How does a protein grip a surface that is part grease and part exposed backbone? The site on this target, a bacterial cyclase, poses that problem: helical methionine and leucine side chains lie beside a strand bearing histidines and aspartates. A binder has to cover the oily patch while satisfying the polar groups next door.

The target sequence: MDLMITAHIKSSYEEWKGLFDADAGPRGDLCDEARTMVGKVDERTAIIALFDVDMAALGQRLNDPEFQKMTEPYVDHHDVYTIEPMAPPG

The starting binder, a 126-residue nanobody: DVQLVESGGGLVQAGGSLRVSCAASGRTSSISIMGWFRQAPGKEREFVAAISLLIGYMYYADSVKGRFTISRDSAKNTVYLQMNSLKPEDTAVYYCAAIDPLTIGRKDLRGLVDYWGQGTQVTVSS

Modelled complex:
């Protein structure tokens, strides 16, 4: 499953990005990390694309109390969308 | 559109347990989150618990963490709230809620609710 995620940040963007980058190892167990994309919208908003996501494993990580403690100072919430490649105009 | 039907409410003594359920029907394919709010007399409706139907992320109000458990069945259109260690303060009408957009980690989902059930009374006697 491919996802687009809007992260609503409550720290500075730089603090959030540091946390996000440090999580690359564990995240690579859940998705194709080589394809991960991150964009800064502003100081309080990032957009993330994740590819080939293991949805069940993602849910388990997001429900893990230790993961929740680690992220709580940095992220208020995420909005999540499933995405698919558009078919070429034909 | 979407209809939400709660069941399983009732009267229970303090320290007891109760399980409520909510079945969704109609145009359910767009629903991303289902959950529970409650309203005691004279108070505003407050968030209790919710679960993402896509990824299983679970939300809990601080007042119920460790006592209440939200779950869903494999059909994905029914959610359950297991309420343990009930207190008189848990007495309220419990409303099922459904939310179209998927959000993760948001602590107050009240403003995002697209569909409400009719509610089921839970009364906890001392």
């Amino acid at each position: 499953m491919d996802l687009m995620i809007t992260a609503h940040i409550k720290s500075s963007y730089e603090e959030w990005k540091g946390l996000f980058d440090a999580d690359a190892g564990p995240r690579g167990d859940l998705c194709d990390e080589a394809r991960t994309m991150v964009g800064k919208v502003d100081e309080r908003t990032a957009i993330i694309a994740l590819f080939d996501v293991d949805m069940a494993a993602l849910g388990q990580r997001l429900n893990d109390p230790e993961f929740q403690k680690m992220t709580e100072p940095y992220v208020d919430h995420h909005d999540v969308y499933t995405i698919e490649p558009m078919a070429p105009p034909g | 559109d979407v209809q939400l039907v709660e069941s399983g409410g009732g009267l229970v003594q303090a320290g007891g347990s109760l399980r409520v359920s909510c079945a969704a029907s109609g145009r359910t394919s767009s629903i991303s989150i289902m959950g529970w709010f409650r309203q005691a007399p004279g108070k505003e409706r407050e968030f209790v618990a919710a679960i993402s139907l896509l990824i299983g992320y679970m939300y809990y109000a601080d007042s119920v963490k460790g006592r209440f458990t939200i779950s869903r069945d494999s059909a994905k259109n029914t959610v359950y709230l297991q309420m343990n260690s009930l207190k008189p303060e848990d007495t309220a009408v419990y409303y099922c809620a459904a939310i179209d957009p998927l959000t993760i980690g948001r602590k107050d989902l009240r403003g995002l609710v697209d569909y409400w059930g009719q509610g089921t009374q839970v009364t906890v006697s001392s």

Residues are numbered sequentially along each chain, not by an antibody scheme. Every structure and binding change here is computed, and none is measured.

Two binder loops make contact. In CDR2, L54 and I55 rest against target M55, Y57 lies on target L62, and G56 and M58 form backbone hydrogen bonds to target N63. In CDR3, L102 and I104 pair backbone to backbone with target V80 and H78, T103 hydrogen-bonds to target H78 and D79, and R106 leans on target H77. All mutations are in the binder, and each variant is built on and compared with the baseline, the best design so far.

Suppose only variants that improve binding are worth making. Does I104H qualify?

Result: It doesn't; predicted binding falls sharply. Besides its backbone pairing, I104 in CDR3 sets a hydrocarbon side chain against target L62 and V80. With histidine, the binder has no reliable placement on the target. A polar ring probably suits this greasy spot poorly.

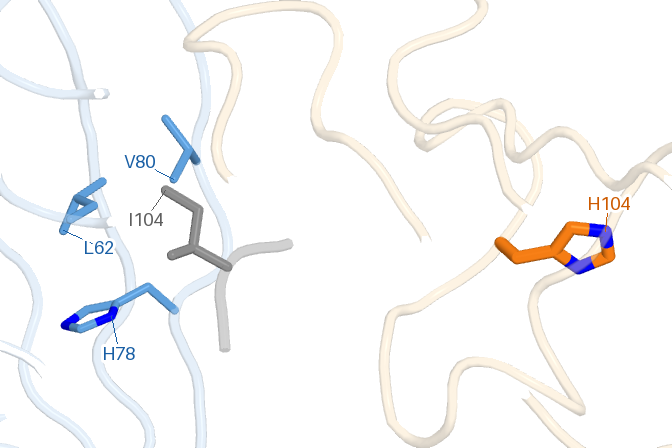
I104H, laid onto the earlier design's pose near target L62, H78 and V80, with the old side chain gray, the new one orange and target residues blue. Each close-up shows one of several predicted models, with close polar atoms joined by dashes; the description keeps to bonds found in a majority of the models.

Do I31N, Y57F and I99L together reduce affinity?

Result: Yes, predicted affinity drops steeply, and the docking becomes uncertain. Neither I31 in CDR1 nor I99 in CDR3 steadily touches the target, while Y57 covers target L62. Losing its hydroxyl could matter, but so could disturbing the loops' support.

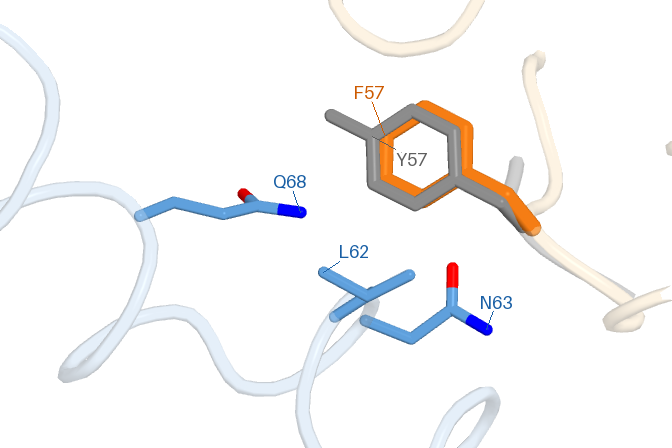
Y57F with target L62, N63 and Q68.

Which way does binding move with D100N, T103V and I104V?

Result: Neither way; predicted binding is about level, and the baseline stays. Position 100 makes no steady contact before or after. V103 trades threonine's hydrogen bonds to target H78 and D79 for contact with H77. V104 keeps the backbone pairing but loses the packing against target L62 and V80. Together, these changes appear tolerable.

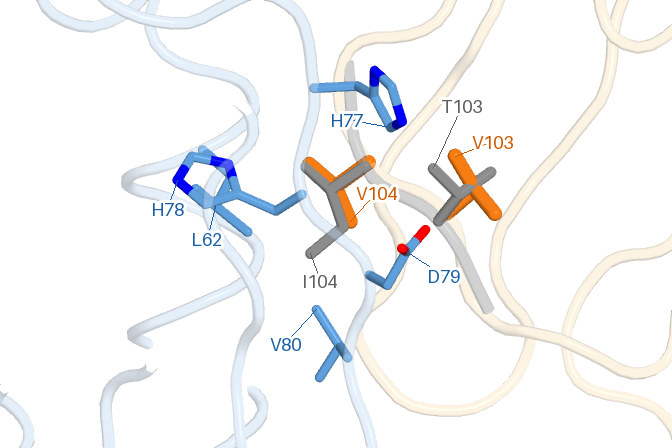
I104V and T103V with target L62, H77, H78, D79 and V80.

Does the combination of P101K, T103V and I104V earn a place?

Result: It does; predicted binding goes up, and all three mutations enter the baseline. P101 has no steady contact, whereas K101 lies against target D79 and forms a salt bridge with it. V103 only grazes target H78 and D79, and V104 touches L62 while still pairing with H78. The valines brought no gain alongside D100N, so the new charge pair is the likeliest explanation, though lysine is not tested alone.

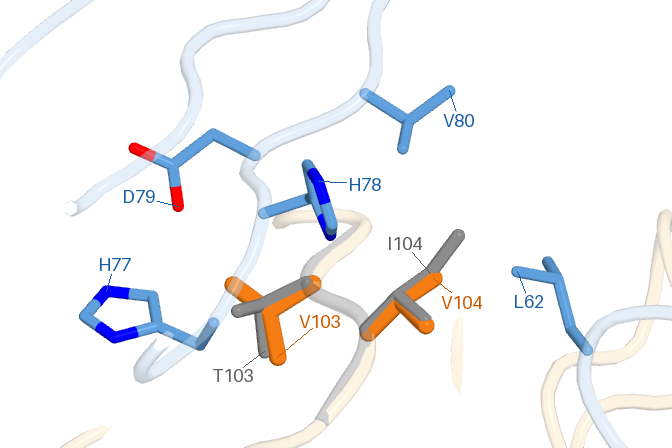
I104V and T103V beside target L62, H77, H78, D79 and V80.

Do L102V and R106S cost affinity?

Result: Yes, a great deal, by prediction. In the baseline, L102 meets target V80 with both backbone and side chain, and R106 rests on target H77. The variant has no convincing bound arrangement. Both replacements are shorter and may fail to reach their partners.

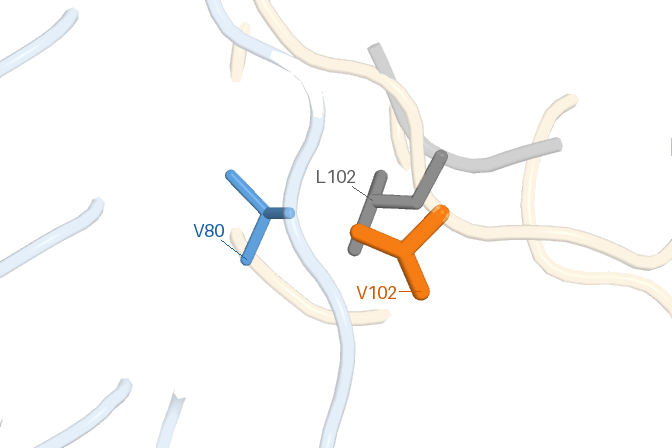
L102V with target V80.

In which direction do L102Y and V103N take binding?

Result: Far downward in the prediction, with no dependable docking. Tyrosine puts a large ring where leucine fits against target V80, and asparagine replaces a valine that skims H78 and D79. Crowding or a change in backbone preference could upset the strand pairing.

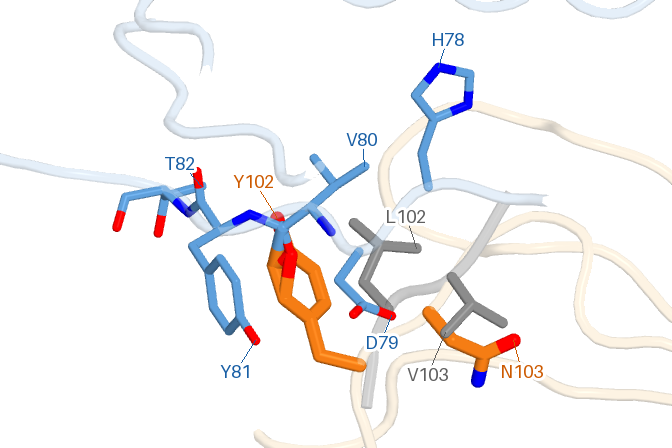
L102Y and V103N with target H78, D79, V80, Y81 and T82.

Is a variant with Y57F, G105A and R106A worth making?

Result: It isn't; predicted binding is much weaker, and the binder's position is unresolved. Y57 loses its hydroxyl near target L62, G105 gains a methyl where it brushes D76 and H77, and R106 loses the long chain that meets H77. Y57F has now appeared in two poor variants, but never alone.

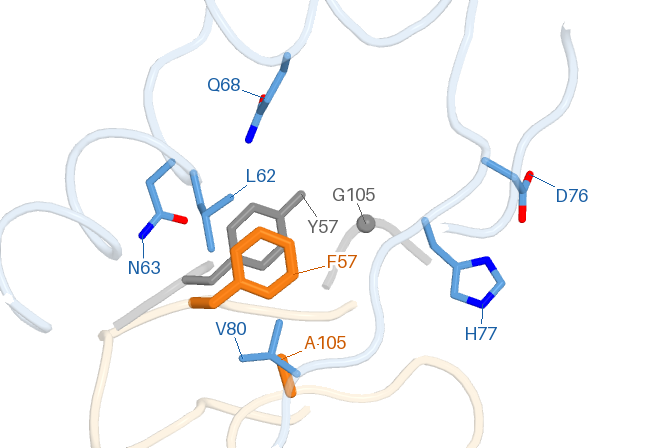
Y57F and G105A with target L62, N63, Q68, D76, H77 and V80.

Do I55P, Y57V and V104I weaken the interaction?

Result: Yes, modelled affinity plunges, leaving no trustworthy complex. Isoleucine at 104 was accommodated in the starting design, so suspicion falls on CDR2. Proline constrains the backbone where I55 meets target M55, and valine offers target L62 much less surface than tyrosine.

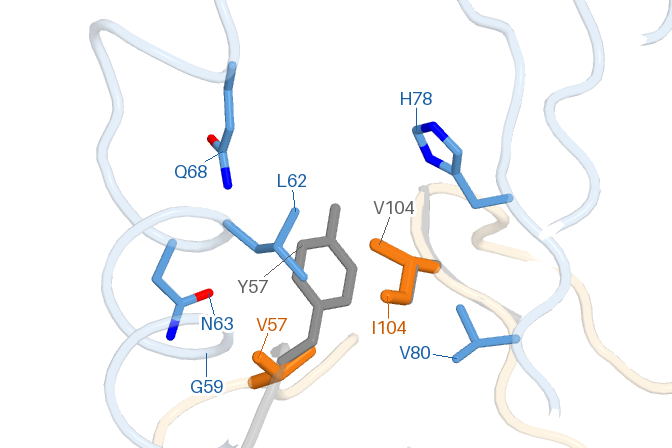
V104I and Y57V with target G59, L62, N63, Q68, H78 and V80.

What direction does binding take with G56T and L102W?

Result: Steeply downward, as computed, with no clear placement. G56 bonds to target N63 through its backbone, perhaps in a shape that branched threonine resists. Tryptophan may also be too bulky for leucine's place against target V80. Either could be responsible.

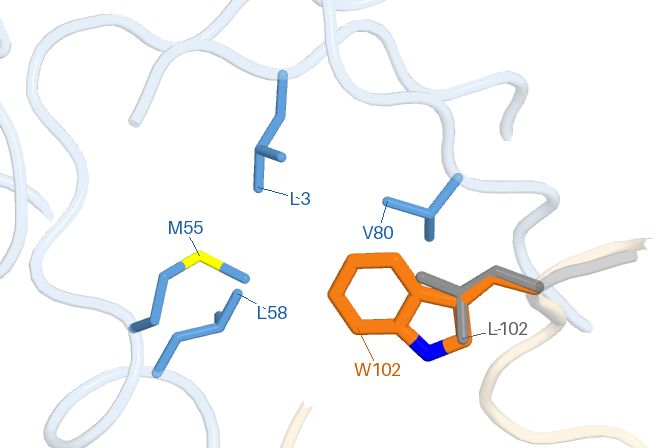
L102W with target L3, M55, L58 and V80.

Does Y57Q make the cut?

Result: It doesn't; predicted binding drops heavily, and the docking is no longer credible. This mutation comes alone, so the loss belongs to position 57. Tyrosine's broad ring presumably covers target L62 in a way that a flexible, polar glutamine cannot.

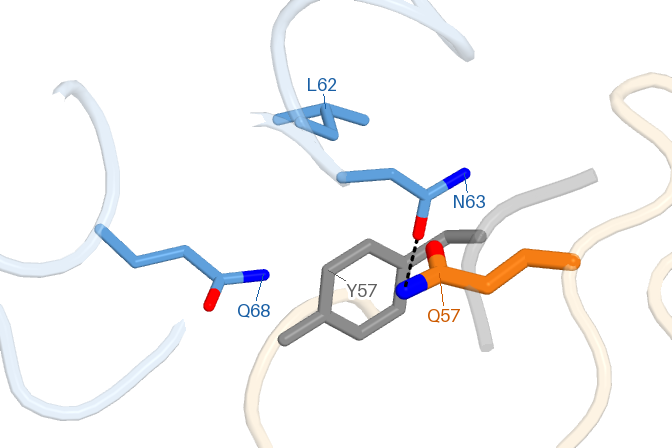
Y57Q with target L62, N63 and Q68.

Does M58L reduce affinity?

Result: No, predicted affinity increases, and L58 joins the baseline. Like methionine, leucine at this CDR2 position sits against target N63 and hydrogen-bonds to it through the backbone. The unchanged contacts don't explain the gain, although a less flexible side chain may be cheaper to hold in place.

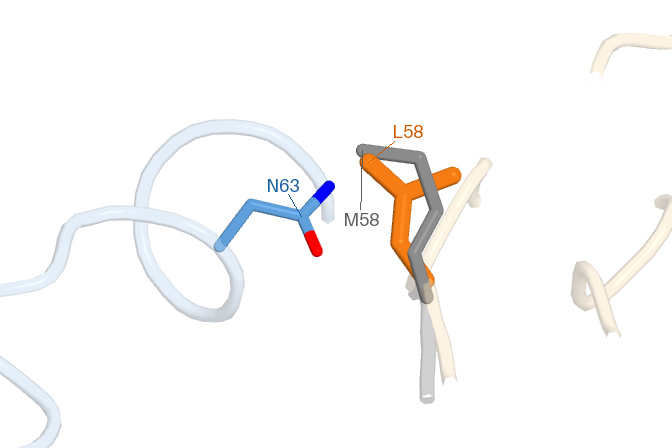
M58L with target N63.

Which way does G105D move binding?

Result: A long way down in the prediction, with the binder's placement in doubt. G105 only brushes target D76 and H77, yet changing it alone is enough. Aspartate may be repelled by D76, or the loop may need glycine's small size and backbone freedom.

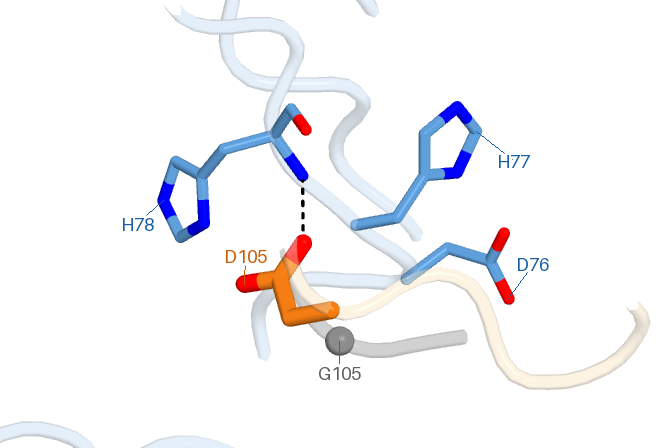
G105D with target D76, H77 and H78.

Would G56E with G105P justify the expense?

Result: It wouldn't; expected binding is far poorer, and no clear complex emerges. The variant replaces both the glycine bonded to target N63 and the one beside D76 and H77. Glycine can adopt backbone angles that glutamate and especially proline disfavor, so either loop could be distorted.

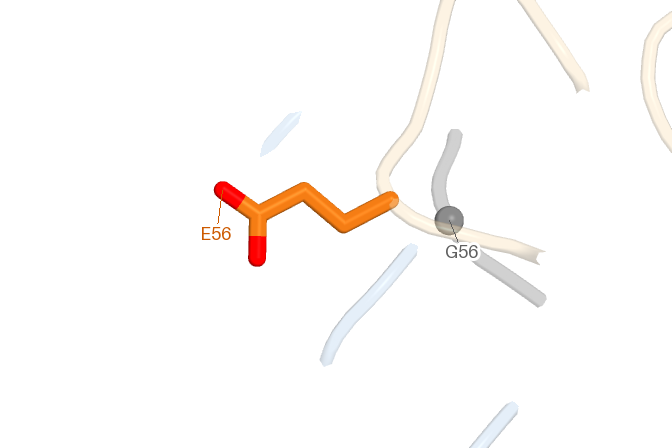
G56E, with no target residue close enough to be drawn.

Does V104Y lower affinity?

Result: Yes, predicted affinity falls a long way. Locally, things look sound: tyrosine keeps valine's contact with target L62 and its backbone pairing with H78, and adds packing against H78. But binder I55 loses contact with target M55, and binder L58 no longer nestles against N63. The large ring seems to fit at the expense of CDR2.

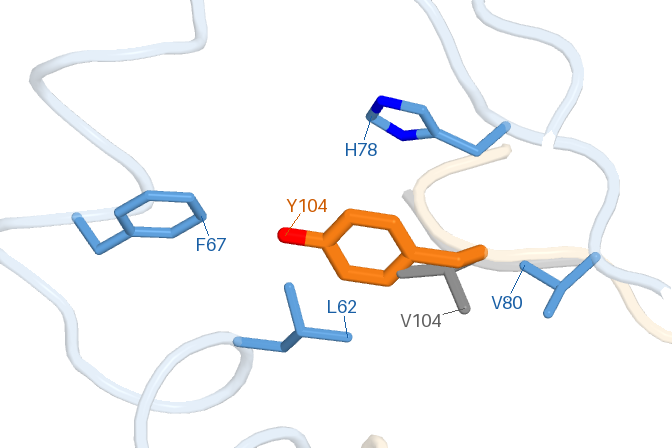
V104Y with target L62, F67, H78 and V80.

Where do Y57H and V104K send binding?

Result: Sharply downward in the model, which cannot settle on a placement. Both original side chains touch target L62, and both replacements are more polar. Burying lysine's charge there is probably costly, though histidine may share the blame.

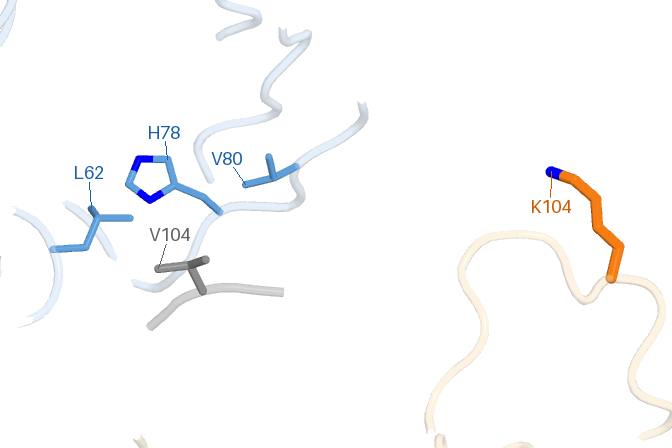
V104K, laid onto the earlier design's pose near target L62, H78 and V80.

Do L54W and K101V qualify as an improvement?

Result: They don't; predicted binding is much worse, and the docking is unreliable. L54, which in this baseline touches target M1 as well as M55, becomes far bulkier. Valine at 101 cannot form the salt bridge with target D79. Crowding and the missing charge are both plausible causes.

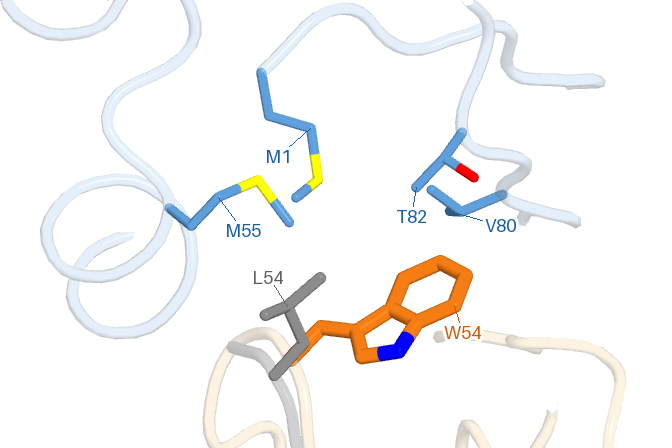
L54W with target M1, M55, V80 and T82.

Is affinity reduced by I55F, L58Y and V104N?

Result: Yes, computed affinity declines severely, with no well-defined complex. Rings replace the aliphatic side chains against target M55 and N63, and a polar amide replaces the valine against L62. The last echoes earlier trouble at 104, but the effects can't be separated.

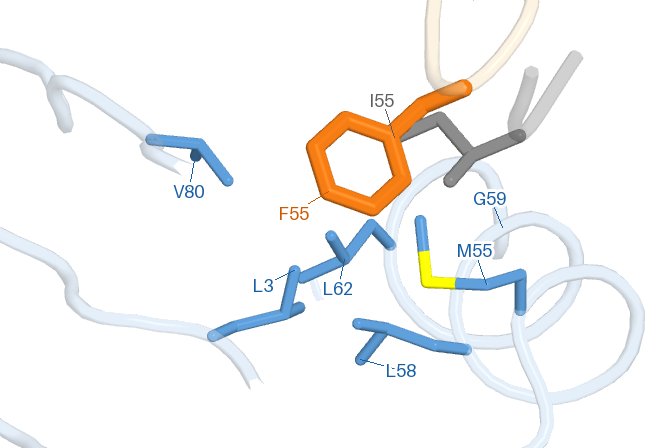
I55F with target L3, M55, L58, G59, L62 and V80.

In which direction does binding shift with R110E and G111P?

Result: Upward; predicted binding improves, and both mutations are kept. Neither CDR3 position steadily touches the target before or after, and binder V103 loses a contact it had acquired with target H77. The contacts therefore don't explain the gain. Proline might stiffen the loop, or the charge reversal might help indirectly.

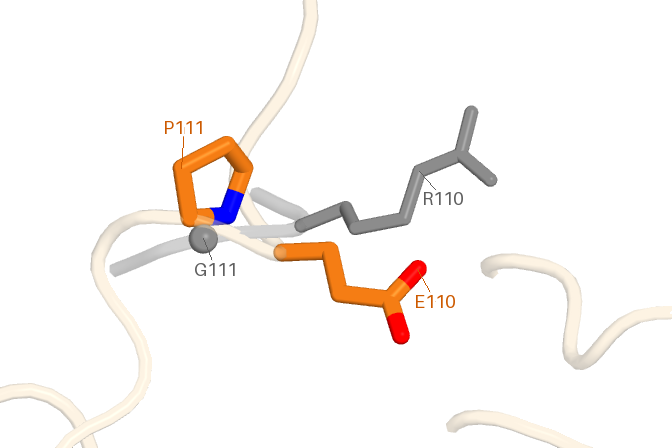
R110E and G111P, with no target residue close enough to be drawn.

That variant is the best overall. It carries M58L, P101K, T103V, I104V, R110E and G111P, has a confidently modelled interface, and is predicted to bind far better than the starting design.

The final sequence: DVQLVESGGGLVQAGGSLRVSCAASGRTSSISIMGWFRQAPGKEREFVAAISLLIGYLYYADSVKGRFTISRDSAKNTVYLQMNSLKPEDTAVYYCAAIDKLVVGRKDLEPLVDYWGQGTQVTVSS

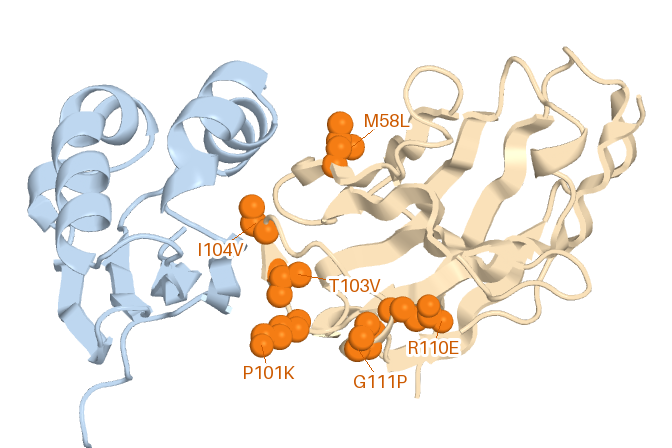
The final complex, with the target pale blue, the binder pale orange and side chains that differ from the start as orange spheres.

So what does this target want? On the helical side, the predictions favor aliphatic side chains at binder positions 54 and 55 against target M55, tyrosine at 57 over L62, and backbone hydrogen bonds from G56 and L58 to N63. Along the strand, they favor backbone pairing from L102 and a compact hydrophobic residue at 104, with lysine at 101 facing target D79 and arginine at 106 against H77. Threonine's hydrogen bonds at 103 appear dispensable, and E110 with P111 is favored without directly touching the target.

The clearest things to avoid, each tested alone, are histidine or tyrosine at 104, glutamine at 57 and aspartate at 105. Replacing G56, L102 or R106, or enlarging 54 or 55, also looks risky, though that evidence comes only from combinations. Binder K107 remains near target K10, an untested pairing of like charges. Overall, the predictions favor a close hydrophobic fit that preserves the backbone hydrogen bonds, with a complementary charge beside it.